The target was the AdoMet activation domain-containing protein from Spirochaetota.

Target sequence: MEVLLSVEEVLPSLDRTIKGMGYRANSMEPYFIVLAQKGLENAGSLIGPRGIYVEYELKAVSRNEGYFIIGDRKFYPGPRILDRLATARYIVAFAVTIGAEIGLRIRGLAEQGAPVEAYMLDFIAGLAADNVAEAVQRRAETDAATRGLGCTERFSPGYCGWPVAAQKTLFSLLPPNPCGISLNASSMMTPEKSVSGVFGTGPGMGRKAYGCGGCDKENCPERRRMT

Starting nanobody sequence: EVQLVESGGGLVQPGGSLRLSCAASGFTFGRHLIAWFRQAPGKEREGVSGIISGSGITYYADSVKGRFTISSDNAKNTVYLQMNSLRPEDTAVYYCARLGPRRGGGNFLDLFDYWGKGTLVTVSS

In silico complex, binder last:
């Protein structure tokens, strides 16, 4: 199901941008705040948010062999992710993007000798991409709630011990080139500011803020918005 | 405590190569802009190259494009500057720095909150 999204829904606020960089607003130079505001204006004119999700019945789980099955595909996400998904009734596969234009602009700024502006726009783009994923999940959570089902947090190939190579398998469960996203030979997404993954739905399920302790450090999905 | 430590400087002939390292501690540099600067005697400190390793974004000053390559090793929390085809005008103290907010007049250098102590590169015929 493709989800209709607006730029306004997904563009981060100034406060969220500052907090996401790890700074407090009362300790920032006014000039740096102006750069963040300009970055948000640029992003607002460049992003094209799109998202899609597909729900699959969880056909099988093997904790001993470390896999789950949805559709006709087997996934080995690692023990922490498997534990979170093992009691799900359904697994939702998703892919989202904010489009290719912003990546071209970021690289252009870097090439033109504007590295701070490139950094700012790159950071904002990452937050916006995460916000698209969040909006898609919230749509699916609303739908699941009408059936008495909760949802887990999101999990993505390439994080928390889940090999990035699984991204090709995940994309085989989505329509061809979902939201205009393609994979290269290394299973990396184009456009670069794209997110894919899964989450589980089932009775009594909910998000856990710290359920990914093993992917905890700098690579946890909860921390992606900070990279 | 945030620290940046440069190494790899030395004396080299024109046309030669050196590889500088910037080892970071007290933060995970992949979420930050890490930049190399240089300062020759009597000159202002100038930007050379920078990287945001988590996004794969790199940039270079025009004077070093095609000769210098910046890279990172996330497992070692280290940024490298490979300097090839060195020229006498590349002689300088090279510093690595992290982008962060500072109080002050908004000059480009004031946007970097932590600096290493520098490593000397001398290119001499």
């Amino acid at each position: 199901m493709e989800v209709l999204l607006s730029v306004e829904e997904v563009l981060p606020s100034l406060d969220r941008t500052i907090k996401g960089m790890g700074y407090r607003a009362n300790s920032m130079e006014p000039y740096f705040i102006v750069l963040a505001q300009k970055g948000l204006e640029n992003a607002g004119s460049l992003i094209g948010p799109r998202g899609i999700y597909v729900e699959y019945e969880l056909k099988a789980v093997s904790r001993n062999e470390g896999y789950f099955i949805i559709g006709d595909r087997k996934f080995y996400p690692g023990p922490r992710i498997l534990d979170r998904l093992a009691t799900a009734r359904y697994i939702v596969a998703f892919a989202v993007t904010i489009g290719a234009e912003i990546g071209l602009r970021i690289r252009g700024l870097a090439e033109q000798g504007a590295p701070v502006e490139a950094y700012m726009l790159d950071f904002i783009a990452g937050l916006a991409a995460d916000n698209v994923a969040e909006a898609v999940q919230r749509r699916a959570e609303t739908d699941a709630a009408t059936r008495g089902l909760g949802c887990t947090e999101r999990f993505s190939p390439g994080y928390c011990g889940w090999p990035v190579a699984a991204q090709k398998t995940l994309f085989s469960l989505l329509p061809p080139n979902p939201c205009g996203i393609s994979l290269n030979a290394s299973s990396m997404m184009t456009p670069e500011k794209s997110v894919s993954g899964v989450f589980g739905t089932g009775p009594g399920m909910g998000r856990k803020a710290y359920g990914c302790g093993g992917c905890d450090k700098e690579n946890c999905p909860e921390r992606r918005r900070m990279t | 405590e945030v620290q940046l430590v440069e190494s790899g400087g030395g004396l080299v002939q024109p046309g030669g190569s050196l590889r500088l390292s910037c080892a970071a501690s007290g933060f995970t540099f992949g979420r930050h802009l890490i930049a190399w600067f240089r300062q020759a005697p009597g000159k202002e400190r100038e930007g050379v190259s920078g990287i945001i390793s988590g996004s794969g974004i790199t940039y270079y000053a025009d004077s070093v494009k095609g000769r210098f390559t910046i890279s990172s090793d996330n497992a070692k929390n280290t940024v490298y500057l490979q300097m090839n085809s060195l020229r006498p005008e590349d002689t300088a103290v090279y510093y690595c720095a992290r982008l962060g907010p500072r109080r002050g007049g908004g000059n480009f250098l004031d946007l970097f909150d932590y600096w290493g102590k520098g490593t000397l590169v001398t290119v001499s015929s």

All structures and binding effects were predicted by computation, and none was measured.

The first variant carried Leu99→Val in CDR3 (numbering is sequential along each chain). The leucine lay against the target's Phe32, Val116 and Tyr119. Predicted affinity was far higher, and this variant became the template. Valine retained the Val116 and Tyr119 contacts, while binder Leu33 gained target Val116 and binder Arg31 reached target Phe123. The shorter side chain probably let the surrounding loops settle better onto this hydrophobic patch.

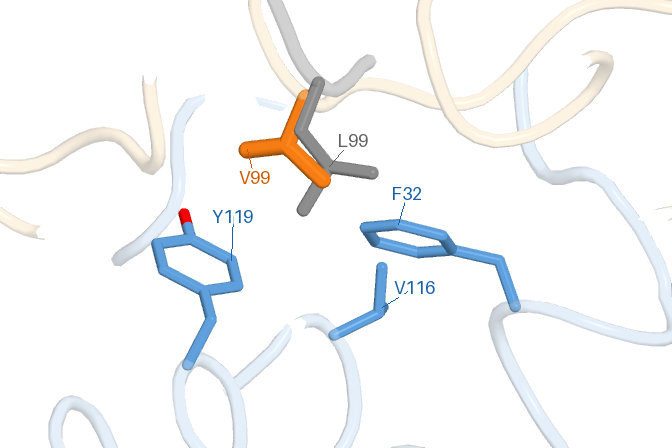
Leu99→Val, with the old side chain in gray, the new one in orange, and target Phe32, Val116 and Tyr119 in blue. In every panel, a dashed line is a polar contact in that particular model; the text goes by what most predictions agree on, which may be fewer bonds.

Pro101→Glu replaced a CDR3 proline that rested on target Tyr23, Glu29 and Phe32. The variant ranked far lower than the template. It yielded no reliable pose, but a carboxylate would plausibly be unwelcome between aromatic rings and beside another glutamate.

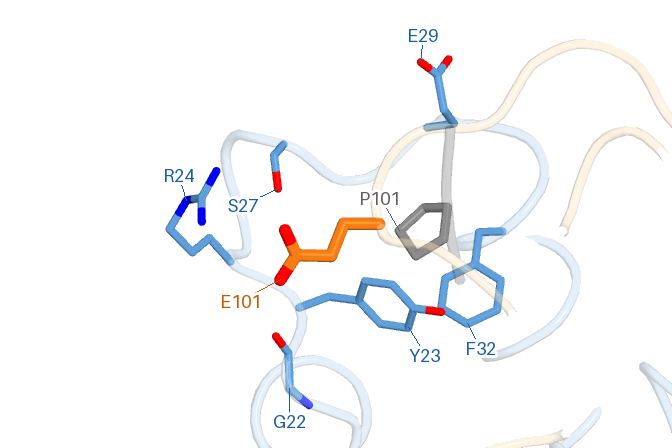
Pro101→Glu near target Tyr23, Glu29 and Phe32.

In CDR1, Arg31→Asn changed a residue that leaned on target Phe123 and Arg224 and hydrogen-bonded through its backbone to target Tyr119. The edit was predicted to diminish binding greatly. Asparagine kept the backbone bond but lost the packing, suggesting that arginine's reach was useful despite the like charge nearby.

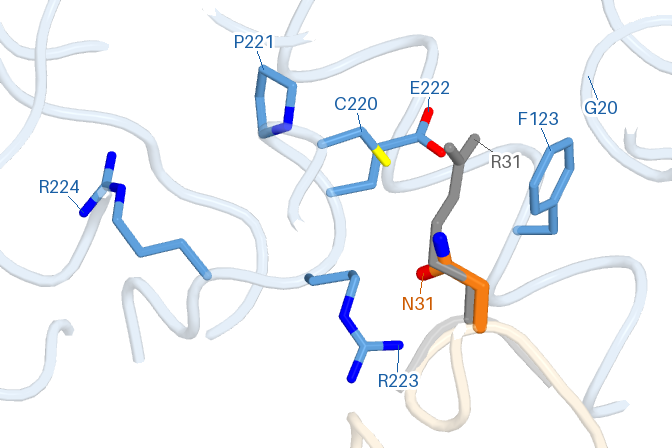
Arg31→Asn near target Gly20, Phe123 and Arg224.

Thr28→Asn/Arg31→Val altered the same arginine together with a CDR1 threonine that grazed target Asn219 and Arg224. The predicted effect was strongly negative. Asn28 found no lasting partner, and Val31 only brushed target Tyr119. Shortening residue 31 was again a likely cost, although the two edits were not separated.

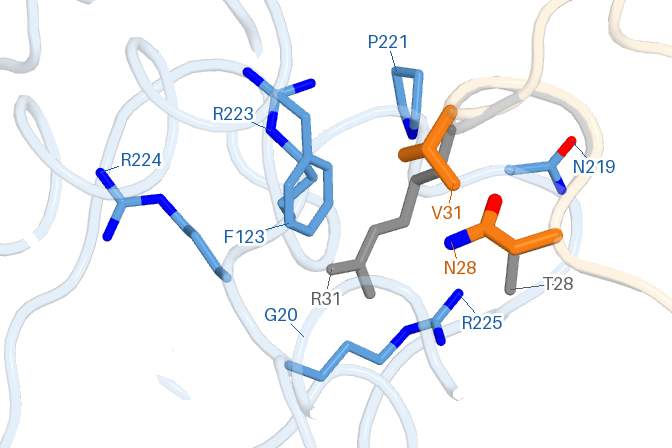
Thr28→Asn/Arg31→Val near target Phe123, Asn219 and Arg224.

Thr58→Val/Pro101→Val combined a CDR2 position lightly touching target Ala110 with the proline on target Tyr23, Glu29 and Phe32. This pair ranked much worse. Val58 remained peripheral, while Val101 kept the proline's partners and added target Met28 and a backbone hydrogen bond to Tyr23. Those contacts did not explain the drop. Loss of proline's rigidity may have contributed, as may binder Arg31 leaving target Phe123.

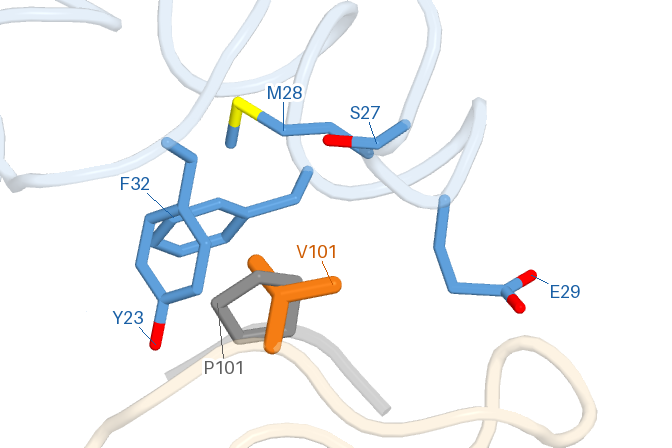
Pro101→Val among target Tyr23, Met28, Glu29 and Phe32.

Ile52→Asp/Leu111→Phe changed a CDR2 residue lying on target Tyr119 and a CDR3 residue nestled among target Tyr31, Leu35 and Val116. Predicted affinity was far lower, and the complex could not be modelled with confidence. Burying a charge at 52 or crowding a ring in at 111 could each have been responsible.

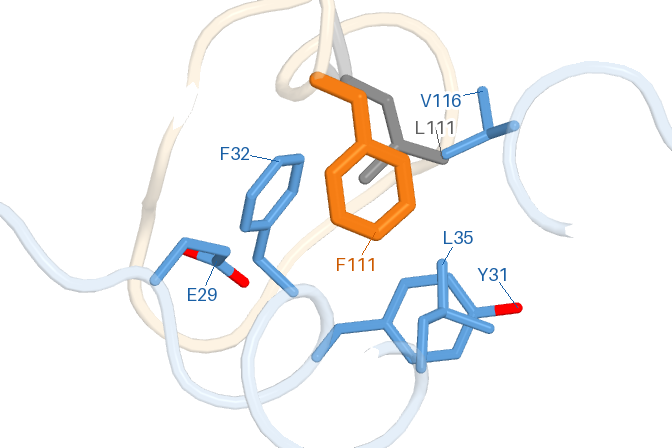
Leu111→Phe, overlaid on the template's pose, with target Tyr31, Phe32, Leu35 and Val116.

Gly30→Ser/Gly106→Ser replaced a CDR1 glycine with no stable target contact and a CDR3 glycine that skimmed target Tyr31. The variant ranked higher and became the template. Neither serine added a contact, and binder Arg31 lost its backbone bond to target Tyr119, so the contacts left the gain unexplained. One or both serines may have reduced loop flexibility.

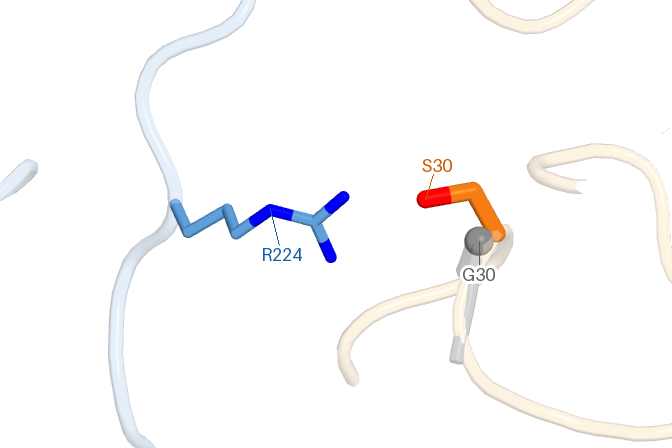
Gly30→Ser with target Arg224.

Asn107→Phe, in CDR3, changed another residue at the fringe of target Tyr31. Its predicted effect was negative. The phenylalanine made no persistent contact with the target, so the edit probably exposed hydrophobic surface for little return.

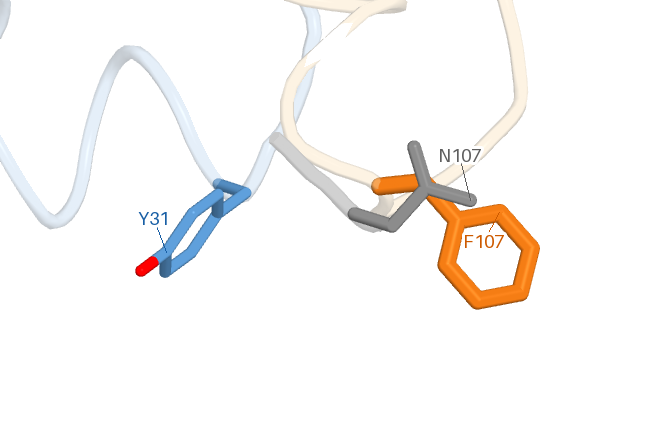
Asn107→Phe with target Tyr31.

Ser55→Arg/Gly100→Gln involved a CDR2 serine hydrogen-bonded to target Asp122 and a CDR3 glycine just touching target Tyr23 and Phe32. The variant ranked far worse, with no dependable pose. Arginine can pair with aspartate, but here it may have been too long, or repelled by target Lys193. Alternatively, glutamine may have lacked room at 100.

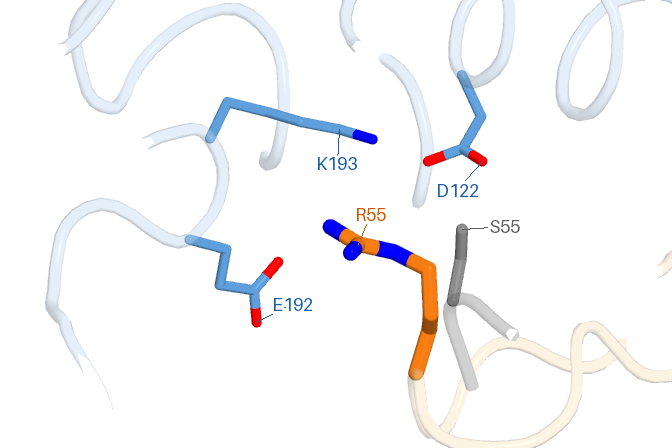
Ser55→Arg near target Asp122, Glu192 and Lys193.

Val99→Leu restored the starting residue. In the current template, the valine touched target Phe32, Val116 and Tyr119, and its backbone hydrogen-bonded to target Tyr23. The reversal was predicted to diminish binding sharply. Leucine kept the hydrophobic partners but lost the bond, while binder Leu111 and Phe112 lost target Leu35 and Val116, respectively. As in the first variant, leucine appeared too long for the loop to sit snugly.

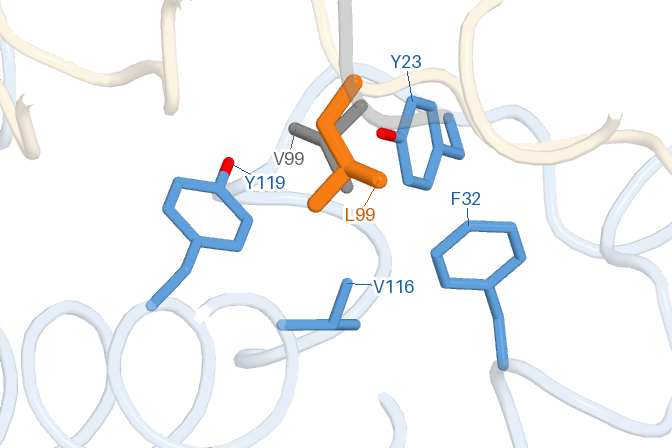
Val99→Leu among target Tyr23, Phe32, Val116 and Tyr119.

Ile52→Pro returned to the CDR2 residue on target Tyr119. Predicted affinity was much lower, and no trustworthy pose emerged. Proline lacks a backbone NH and restricts backbone angles, so it may have distorted CDR2 as well as giving up isoleucine's fit against the ring.

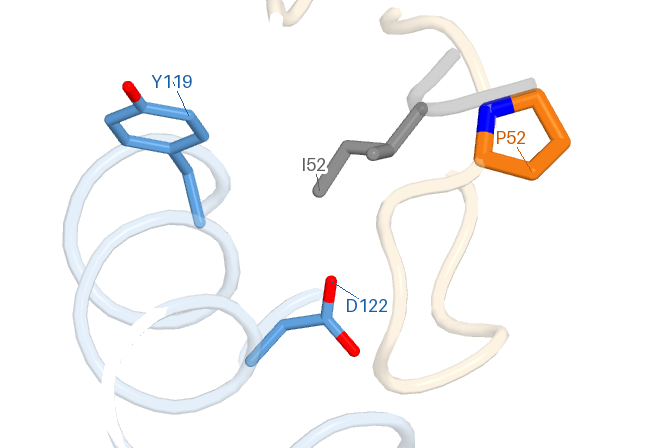
Ile52→Pro, overlaid on the template's pose, with target Tyr119 and Asp122.

Ser106→Thr added a methyl group to the CDR3 serine that grazed target Tyr31. The ranking was essentially unchanged, and the template kept serine. Threonine made the same faint contact, suggesting room for either small polar residue.

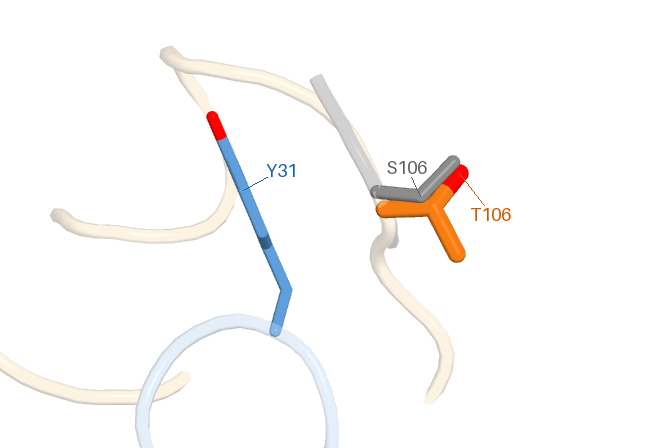
Ser106→Thr beside target Tyr31.

Ile57→Val trimmed a CDR2 side chain that rested on target Ile106 and Asp122. The predicted effect was about neutral, so isoleucine stayed. Valine still touched target Ile106 and met Arg107 in place of Asp122. Either branched hydrophobic residue apparently covered this surface adequately.

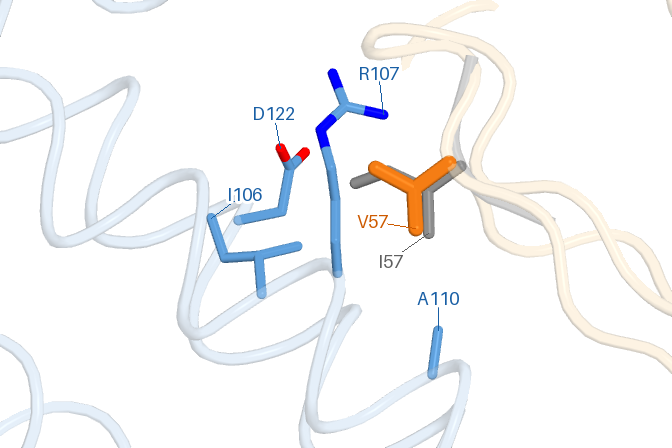
Ile57→Val near target Ile106, Arg107 and Asp122.

Tyr59→Met/Gly104→Trp changed a CDR2 tyrosine spread over target Ala110, Gly113 and Pro115, and a CDR3 glycine whose backbone hydrogen-bonded to target Glu29. The pair ranked far lower and could not be placed reliably on the target. Losing a flat ring against proline, or forcing a bulky residue into a backbone shape suited to glycine, could account for this.

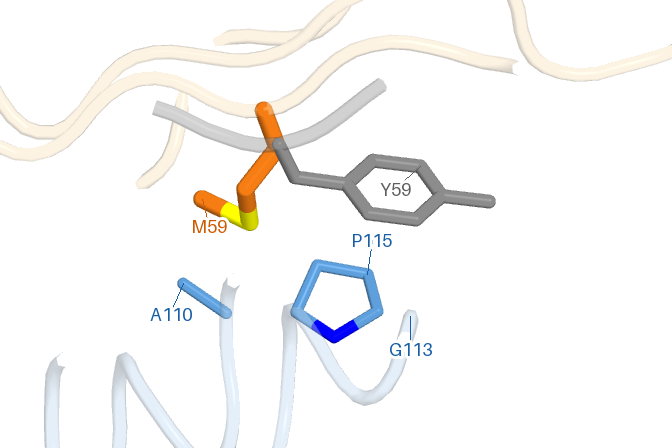
Tyr59→Met beside target Ala110, Gly113 and Pro115.

Asp113→Gly removed a CDR3 side chain in only marginal contact with target Tyr23. Predicted affinity was far lower. Glycine held no contact and the pose shifted: binder Leu33 left target Pro115 and Val116, and binder Val99 lost its bond to Tyr23. Binder Arg31 gained a salt bridge to target Asp130 but also approached target Arg225. The aspartate probably supported the shape of CDR3, a role that needs little direct contact.

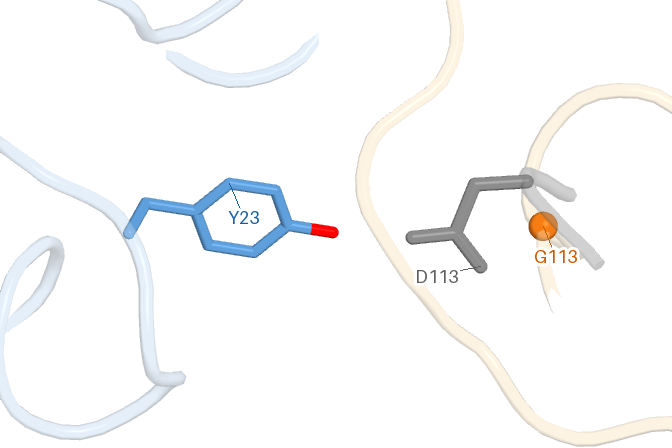
Asp113→Gly with target Tyr23.

His32→Tyr enlarged a CDR1 residue that lightly touched target Met21, Tyr23 and Tyr119. The edit was predicted to boost binding and was kept. Tyrosine hydrogen-bonded to the backbone of Met21 and lay against Tyr23. Its longer, hydroxyl-tipped side chain seemingly bridged a gap that histidine could not.

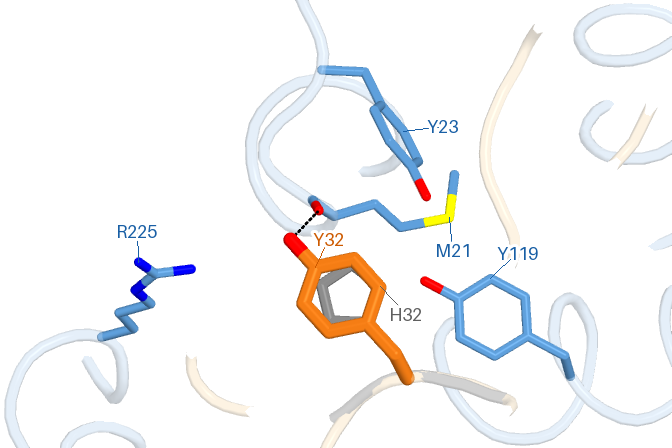
His32→Tyr among target Met21, Tyr23 and Tyr119.

That variant was the best overall. It carried Gly30→Ser/His32→Tyr/Leu99→Val/Gly106→Ser, ranked far higher than the start, and had a confidently predicted interface.

Final nanobody sequence: EVQLVESGGGLVQPGGSLRLSCAASGFTFSRYLIAWFRQAPGKEREGVSGIISGSGITYYADSVKGRFTISSDNAKNTVYLQMNSLRPEDTAVYYCARVGPRRGGSNFLDLFDYWGKGTLVTVSS

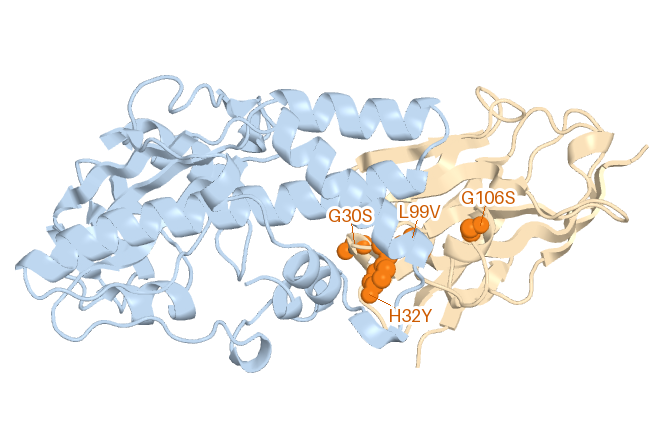
The final complex, with the target in pale blue, the binder in pale orange, and side chains that differ from the start as orange spheres.

The predictions favored a binder with closely fitted hydrophobic residues over the target's Tyr23, Tyr31, Phe32, Pro115, Val116 and Tyr119. Binder Leu33, Ile52, Val99, Pro101, Phe108, Leu111 and Phe112 covered that surface, with the clearest preferences for compact valine at 99 and proline at 101. Around this core, the favored binder had a long arginine at 31, a tyrosine at 32 reaching the target's backbone, and isoleucine or valine at 57. Its Ser55 and Gly104 supplied hydrogen bonds and its Tyr59 covered target Pro115, although none of these was edited alone. Serines at binder positions 30 and 106 helped as a pair.

The predictions disfavored leucine at binder position 99, shorter residues at 31, glutamate at 101, proline at 52, phenylalanine at 107 and glycine at 113. Overall, they favored side chains sized to their sites, on loops likely to hold their shape.